# Designing a minibinder for a DinB family protein

The target is a DinB family protein from Mucilaginibacter.

Target sequence: MENATFINNQTEARSALKAEFEHTASSLLTTLAGFKPEQINTEITANSWTAGQVAEHLFKSAVGIPPLFAGNTEPAQRDPAEKKQTLRDIFLDFNARYKAAPNIVPSNGPHKKAEVIAALEAVIPQIKEIINTQDLFALCTDVDVPMLGKMTRLEWLYLVCYHTQRHIHQLENIRQAL

Starting binder sequence: QDDEDDEEELNRLLEDFFDEFDRQKEKAQALYRKNGGTALGVFFFLEELANLIYRFMKKQFRRRRRR

Here is the predicted structure of the unmutated complex.
């Protein structure tokens, strides 16, 4: 055995990603369920996002995955998980703070807890179906991520996981400050 | 001087980064116009990534320079 570090078995990659996504989605929904309906719109500090706004942002981001994956692809000429660790390091550095750019600021609300949860529950199965059925090693060629380049479907889906985990951390901070 | 050279290099990297980011936003919008929608989801990822990558680059660049 060459002791290769590449992910070269798509069945194993699919299983690992599925476990990561299902855990992430379950944690998101559990965390949101822990807010009382009136708490969904509580602003902890001036100009910070509410829990409802975080949920809206996650939904708006996730609905971009199916149309991106319906686009052009080609076989990857590299480890299909090459960028996974960098994505994790970027999103899970919770000491990095920034204000959202104006064009991604969620609506002012008010949000309804049942509606934001239902929106997420509608998109989660679409992502699960993609994980179960698509060629995860395919390189998505329609978008270059600056500094990272073109990413495989596997890498885009790990991006979804880590982006969501960053916002779960944000939701937990909001809940603790209530 | 090393702080000045580091900051100058970082500023050049950031200019190139944001120029490329604008190009990719235009491509994403074209993709979603073709499919009858707006360029929402991927656009949101790209905007949030721009800020996080900026901070990641600053942190990694300064960490190496301290050694």
């Amino acid at each position: 055995m060459e002791n290769a570090t590449f992910i070269n078995n798509q069945t194993e990659a699919r299983s690992a990603l599925k476990a990561e996504f299902e855990h992430t989605a379950s944690s998101l929904l559990t965390t949101l369920a822990g807010f009382k309906p009136e708490q969904i719109n509580t602003e902890i500090t001036a100009n910070s996002w509410t829990a409802g706004q975080v949920a809206e942002h996650l939904f708006k981001s996730a609905v971009g995955i199916p149309p991106l994956f319906a686009g052009n692809t080609e076989p990857a000429q590299r480890d299909p998980a090459e960028k996974k660790q960098t994505l994790r390091d970027i999103f899970l550095d919770f000491n990095a703070r920034y204000k959202a750019a104006p064009n991604i600021v969620p609506s002012n609300g008010p949000h309804k807890k049942a509606e934001v949860i239902a929106a997420l529950e509608a998109v989660i199965p679409q992502i699960k179906e993609i994980i179960n059925t698509q060629d995860l090693f395919a390189l998505c060629t329609d978008v270059d991520v600056p500094m990272l380049g073109k990413m495989t479907r596997l890498e885009w889906l790990y991006l979804v996981c880590y982006h969501t985990q960053r916002h779960i951390h944000q939701l937990e901070n909001i809940r603790q400050a209530l | 001087q090393d702080d000045e050279d580091d900051e100058e290099e970082l500023n050049r990297l950031l200019e190139d980064f944001f120029d490329e980011f604008d190009r990719q936003k235009e491509k994403a919008q074209a993709l979603y116009r073709k499919n009858g929608g707006t360029a929402l989801g991927v656009f949101f990822f790209l905007e949030e990534l721009a800020n996080l990558i900026y901070r990641f680059m600053k942190k990694q660049f300064r960490r190496r320079r301290r050694r």

All structures and binding effects described here are predicted by computation, and none has been measured.

## Tyrosine 32 to phenylalanine, valine 42 to isoleucine

Problem: The starting binder, our first incumbent, has no reliable placement on the target, so its contacts are unknown. What happens if we swap tyrosine 32 to phenylalanine in its first helix and valine 42 to isoleucine in its second?

Solution: The modelled interaction is essentially unchanged, and the incumbent stays. Phe32 rests on target Pro67 and Leu68, and Ile42 on Gly64 and Leu68, apparently without benefit.

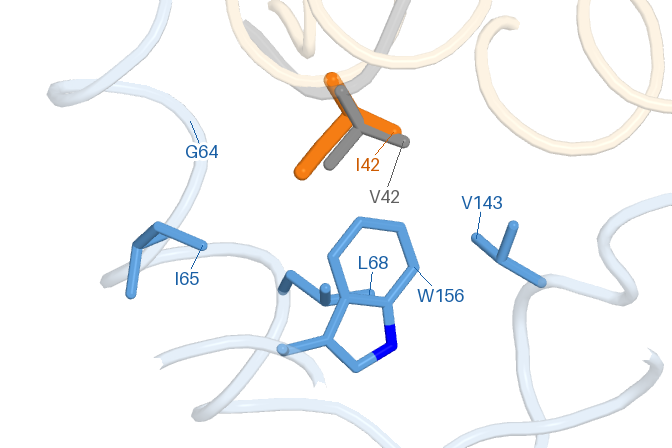
Valine 42 to isoleucine near target Gly64, Ile65 and Leu68, with the old side chain gray, the new one orange and target residues blue. Each close-up shows one of several predicted models, with close polar atoms joined by dashes; some don't hold up in repeat predictions, and the text doesn't count them.

## Phenylalanine 17 to leucine, glutamate 47 to proline

Problem: Still without known contacts, we swap phenylalanine 17 to leucine in the first helix and glutamate 47 to proline in the second. What follows?

Solution: Predicted stability hardly moves, so neither swap is kept. Leu17 meets target Pro146 and Pro47 meets Ile104, but these nonpolar contacts seem insufficient.

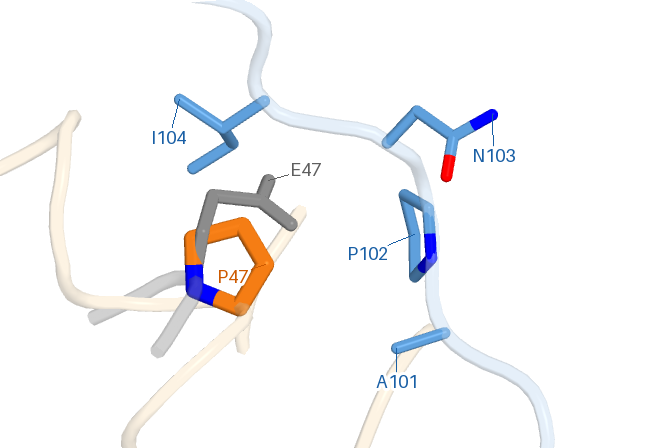
Glutamate 47 to proline beside target Pro102, Asn103 and Ile104.

## Phenylalanine 56 to leucine

Problem: What does swapping phenylalanine 56 to leucine, in the second helix, do for the unplaced binder?

Solution: It makes no real predicted difference, and the incumbent stands. Leu56 only grazes target Ile90, probably too lightly to anchor anything.

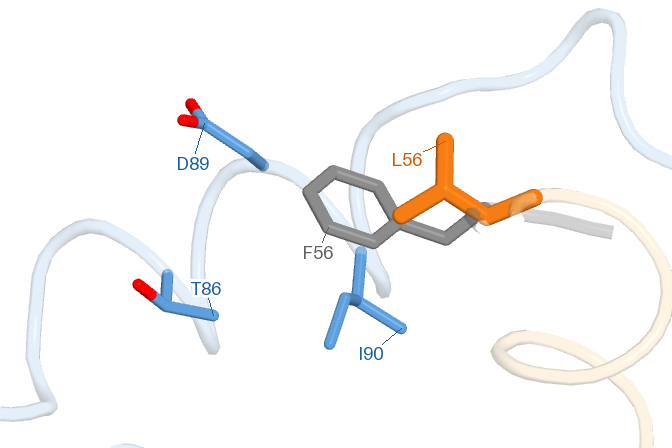
Phenylalanine 56 to leucine near target Thr86, Asp89 and Ile90.

## Phenylalanine 17 to valine, glutamate 47 to serine, isoleucine 53 to methionine

Problem: From the same start, we swap phenylalanine 17 to valine, glutamate 47 to serine and, in the second helix, isoleucine 53 to methionine. How does this variant fare?

Solution: It is predicted to stabilize the complex and becomes the incumbent. Val17 contacts target Met147, Ser47 brushes Asn103 and Ile104, and Met53 lies against Ile90, Met147 and Leu148. Flexible methionine may suit that hydrophobic patch, though no swap can be credited separately.

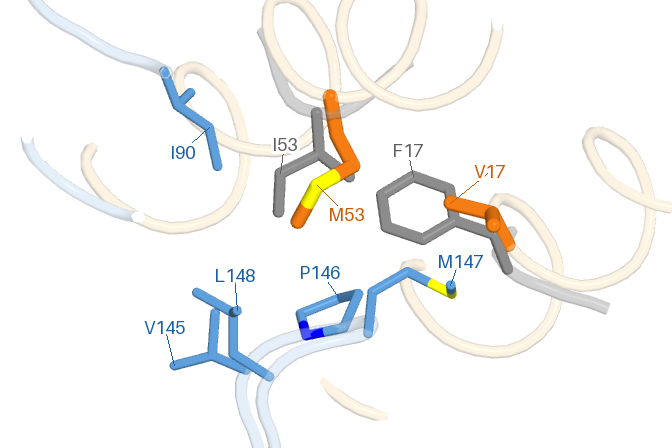
Isoleucine 53 to methionine and phenylalanine 17 to valine, with target Ile90, Pro146, Met147 and Leu148.

## Threonine 38 to glycine

Problem: Binder Thr38, early in the second helix, has no consistent target contact. What comes of swapping threonine 38 to glycine?

Solution: The modelled interaction gets stronger, and the swap is kept. Gly38 lightly touches target Val63, Gly64 and Pro67, while binder Leu49 loses target Val145. Removing the side chain may let the backbones approach more closely.

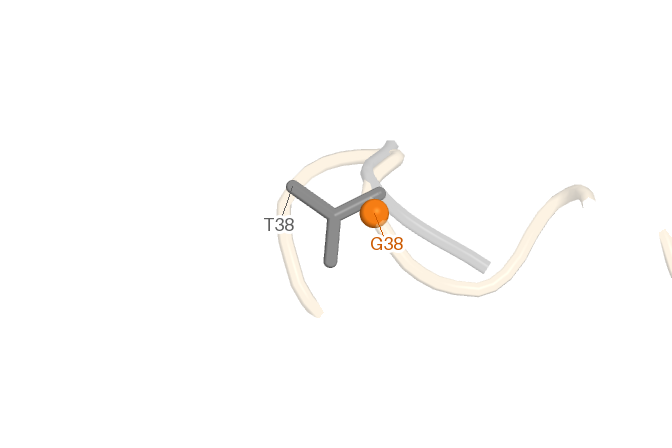
Threonine 38 to glycine, with no target residue near enough to draw.

## Phenylalanine 44 to isoleucine, phenylalanine 45 to arginine

Problem: In the second helix, binder Phe44 touches target Lys60, Ser61 and Ile104, and Phe45 touches Ser61, Ile65, Trp156, Leu159, Val160 and His163. What if we swap phenylalanine 44 to isoleucine and phenylalanine 45 to arginine?

Solution: The pair is predicted to destabilize the complex severely and is discarded. The binder no longer has a reliable placement. Burying arginine's charge in a largely hydrophobic pocket is the likely cost, although this variant cannot separate the swaps.

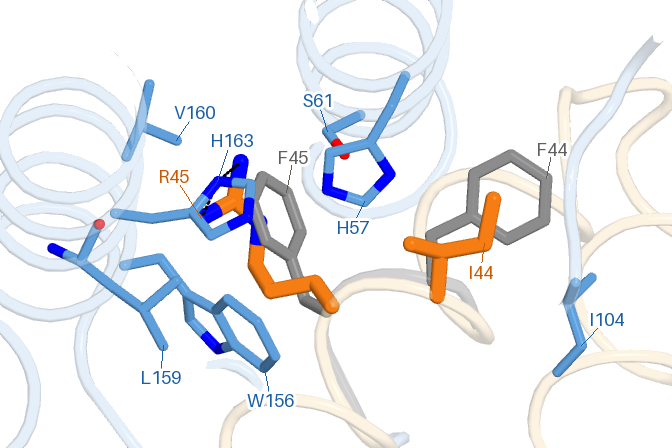
Phenylalanine 45 to arginine and phenylalanine 44 to isoleucine, with target Ser61, Ile104, Trp156, Leu159 and His163.

## Asparagine 51 to proline, arginine 55 to histidine

Problem: Further along that helix, binder Asn51 touches target Tyr98, while Arg55 touches Ala96 and hydrogen-bonds to Arg97's backbone. What do we expect from asparagine 51 to proline with arginine 55 to histidine?

Solution: A stronger modelled interaction makes this the incumbent. Pro51 stays against Tyr98, and His55 keeps the old contacts while also packing against Arg97. Proline often disrupts helices, but its ring may suit the tyrosine; alternatively, removing a positive charge near Arg97 may help.

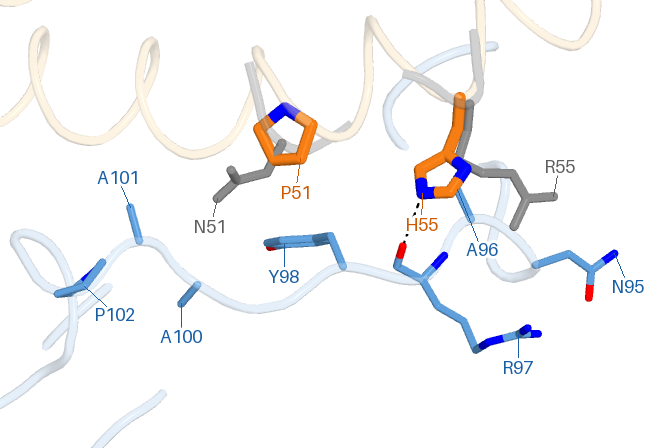
Arginine 55 to histidine and asparagine 51 to proline, beside target Ala96, Arg97 and Tyr98.

## Glutamine 24 to leucine

Problem: Binder Gln24, in the first helix, hydrogen-bonds to the backbone of target Asp144 and rests against Asp144 and Pro146. How does swapping glutamine 24 to leucine play out?

Solution: The modelled interaction gets weaker, so glutamine stays. Leu24 touches target Val143 instead, and binder Glu48 stops packing against target His163. Leucine's side chain cannot hydrogen-bond, which probably leaves the loop backbone without a partner.

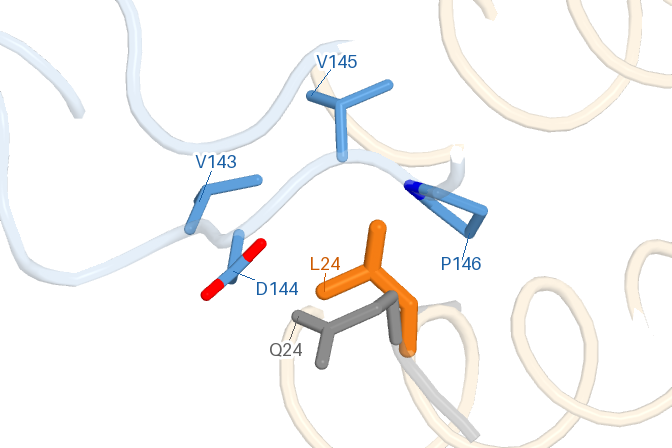
Glutamine 24 to leucine beside target Val143, Asp144 and Pro146.

## Glutamate 20 to arginine, phenylalanine 44 to isoleucine, phenylalanine 45 to leucine

Problem: Binder Glu20, in the first helix, touches target Pro146; Phe44 lies by Lys60, Ser61 and Ile104, and Phe45 occupies the Trp156 pocket. What about glutamate 20 to arginine, phenylalanine 44 to isoleucine and phenylalanine 45 to leucine?

Solution: Predicted stability is about level, and the incumbent remains. Arg20 keeps Pro146, Ile44 keeps Lys60 and Ile104, and Leu45 reaches only Ser61, Leu159 and His163. Binder Val42 trades target Val143 for Gly64. Since Ile44 is tolerated here, Arg45 probably caused the earlier collapse.

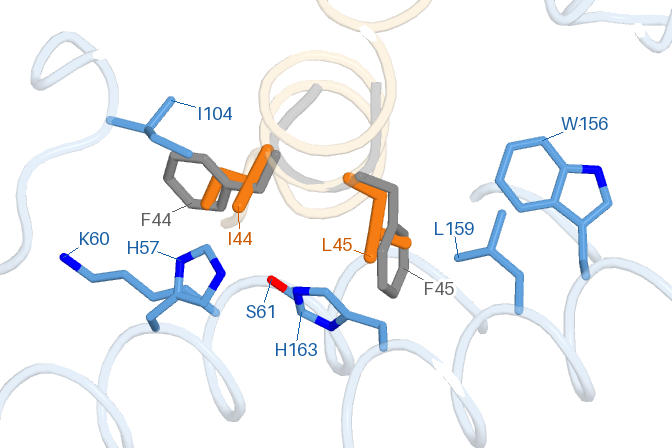
Phenylalanine 45 to leucine and phenylalanine 44 to isoleucine, with target Lys60, Ser61, Ile104, Leu159 and His163.

## Phenylalanine 18 to methionine, tyrosine 32 to phenylalanine

Problem: In the first helix, binder Phe18 has no lasting target contact, and Tyr32 touches target Pro67 and Leu68. What results from phenylalanine 18 to methionine with tyrosine 32 to phenylalanine?

Solution: These swaps are predicted to stabilize the complex, and both carry forward. Met18 likewise makes no lasting contact, while Phe32 sits against Leu68 and Val143. Losing the hydroxyl may suit these nonpolar neighbours now that the binder is seated, but Met18 could contribute indirectly.

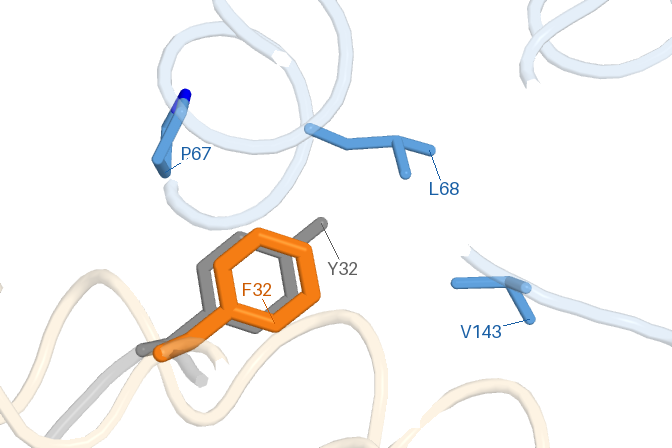
Tyrosine 32 to phenylalanine near target Pro67, Leu68 and Val143.

## Leucine 46 to isoleucine, leucine 52 to isoleucine, methionine 57 to glutamine

Problem: On the second helix, binder Leu46 touches target Val143; Leu52 touches Ile90, Phe91, Tyr98 and Arg166; and Met57 touches Met147. Suppose we swap leucine 46 to isoleucine, leucine 52 to isoleucine and methionine 57 to glutamine. What then?

Solution: The modelled interaction gets much weaker, and all are dropped. Ile46 only skims Val143 and Pro146, Ile52 loses Arg166, and Gln57 still meets Met147. Binder Phe56 also loses target Thr86. Isoleucine's branching near the backbone may spoil the fit, or polar glutamine may suit Met147 poorly.

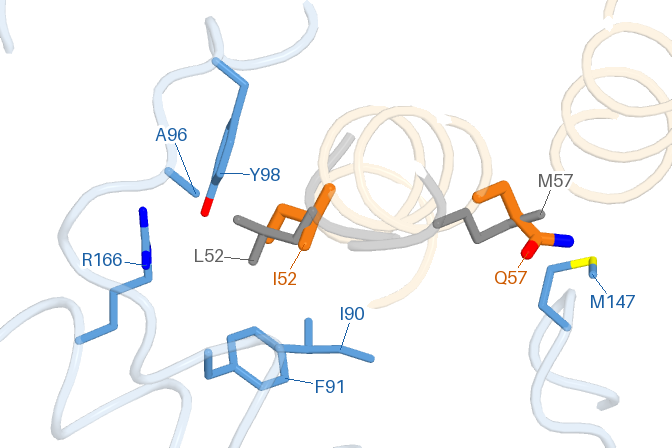
Leucine 52 to isoleucine and methionine 57 to glutamine, with target Ile90, Phe91, Tyr98, Met147 and Arg166.

## Phenylalanine 56 to tyrosine, methionine 57 to leucine

Problem: Binder Phe56 rests on target Thr86 and Ile90, and Met57 on Met147. Does swapping phenylalanine 56 to tyrosine and methionine 57 to leucine matter?

Solution: Predicted stability holds steady, leaving the incumbent in place. Both residues keep their partners, presumably because the aromatic ring and the nonpolar chain are preserved.

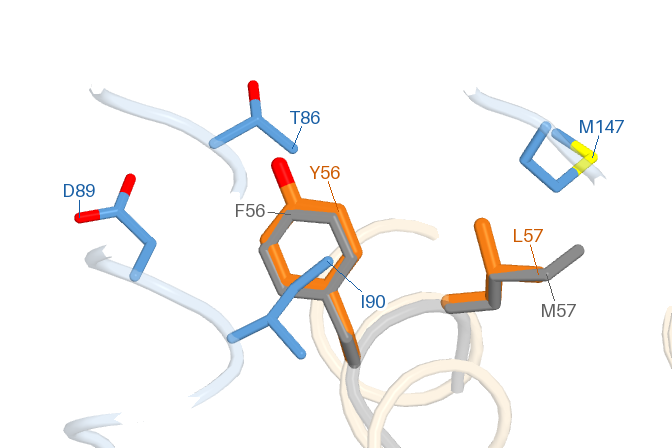
Phenylalanine 56 to tyrosine and methionine 57 to leucine, near target Thr86, Ile90 and Met147.

## Glutamine 24 to leucine, asparagine 35 to aspartate

Problem: Binder Gln24 bonds to target Asp144's backbone, and Asn35, in the loop between the helices, touches target Pro67. How does glutamine 24 to leucine fare alongside asparagine 35 to aspartate?

Solution: The variant is predicted to destabilize the complex and is set aside. Leu24 shifts to Val143, and Asp35 holds no consistent contact. Binder Leu31, Phe32 and Leu46 lose target Asp142, Leu68 and Val143, respectively. The missing hydrogen bond probably contributes; aspartate's share is unclear.

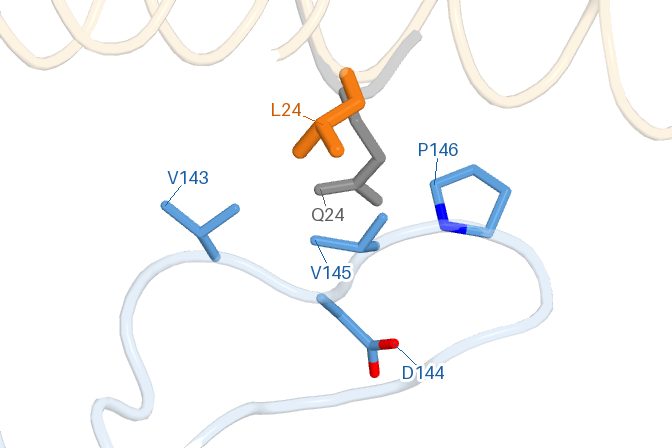
Glutamine 24 to leucine near target Val143, Asp144 and Val145.

## Glutamine 24 to leucine on the current incumbent

Problem: With Met18 and Phe32 in place, binder Gln24 still holds target Asp144 and Pro146. What does glutamine 24 to leucine do alone?

Solution: Again the modelled interaction gets weaker, and the incumbent stays. Leu24 touches target Val143, while binder Val42 and Leu46 lose it and Glu48 gains packing against target His57. Leucine may both forfeit the hydrogen bond and displace other residues from Val143.

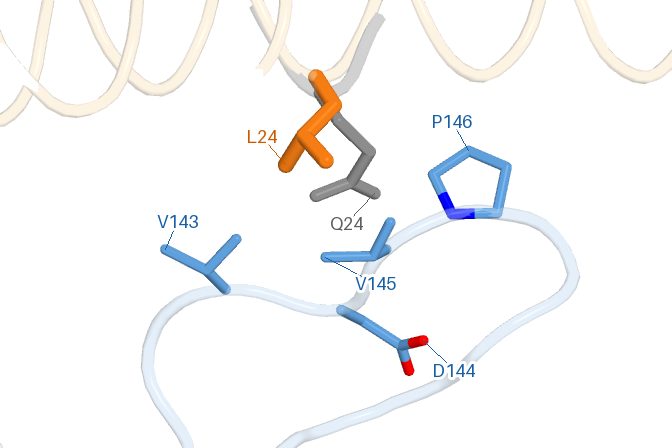
Glutamine 24 to leucine, with target residues Val143 through Pro146.

## Glycine 41 to tyrosine, leucine 52 to phenylalanine

Problem: In the second helix, binder Gly41 just brushes target Lys60, Ser61 and Gly64, while Leu52 nestles among Ile90, Phe91, Tyr98 and Arg166. What happens with glycine 41 to tyrosine and leucine 52 to phenylalanine?

Solution: The complex is predicted to be greatly destabilized, so neither is kept. Tyr41 touches Val63, and Phe52 retains leucine's partners. Binder Phe45 loses target His163, though Glu48 gains packing against His57 and Leu49 against Val145. Added bulk at either site may push the helix out of position.

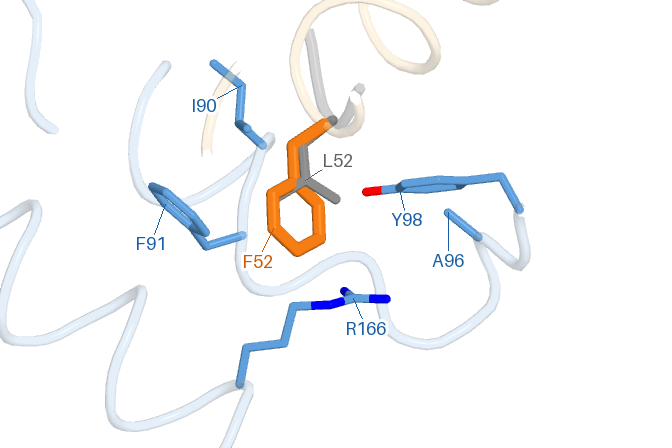
Leucine 52 to phenylalanine among target Ile90, Phe91, Tyr98 and Arg166.

## What this target wants

The best design is the last incumbent, carrying Val17, Met18, Phe32, Gly38, Ser47, Pro51, Met53 and His55. Its modelled interaction is far stronger than the start's, and its interface is confidently predicted.

Final binder sequence: QDDEDDEEELNRLLEDVMDEFDRQKEKAQALFRKNGGGALGVFFFLSELAPLMYHFMKKQFRRRRRR

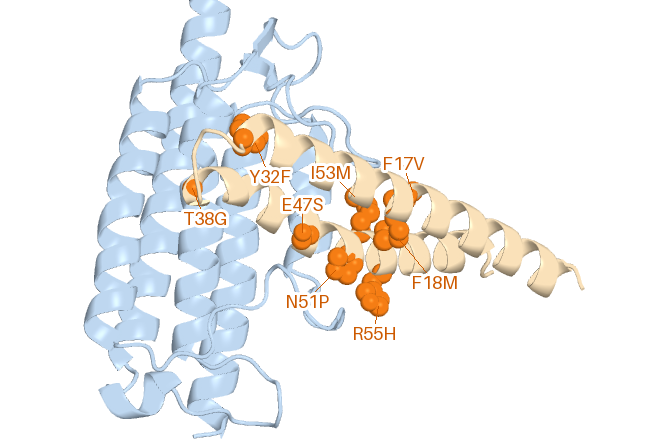
The final complex, with the target pale blue, the binder pale orange and side chains that differ from the start as orange spheres.

The predictions favor a hydrophobic face on the binder's second helix: phenylalanine, or perhaps leucine, at 45 in the target's Trp156 pocket, leucine at 46 against Val143, leucine at 52 by Phe91, and methionine at 53 by Met147. On the first helix, Val17 and Phe32 add nonpolar packing. Glycine is favored at 38, where it ends up in a backbone hydrogen bond with target Gly64, and probably at 41.

The favored polar contacts join binder Gln24 and His55 to the backbones of target Asp144 and Arg97. Binder Glu48 also hydrogen-bonds to target His57, Tyr98, His163 and His167, and binder Lys59 forms a salt bridge with target Asp93, though neither is tested by a swap.

Positions 20, 44, 56 and 57 appear to allow some variation. The predictions argue against leucine at 24 and, on evidence from combined swaps, against charge at 45, bulk at 41 and reshaping the leucines at 46 and 52.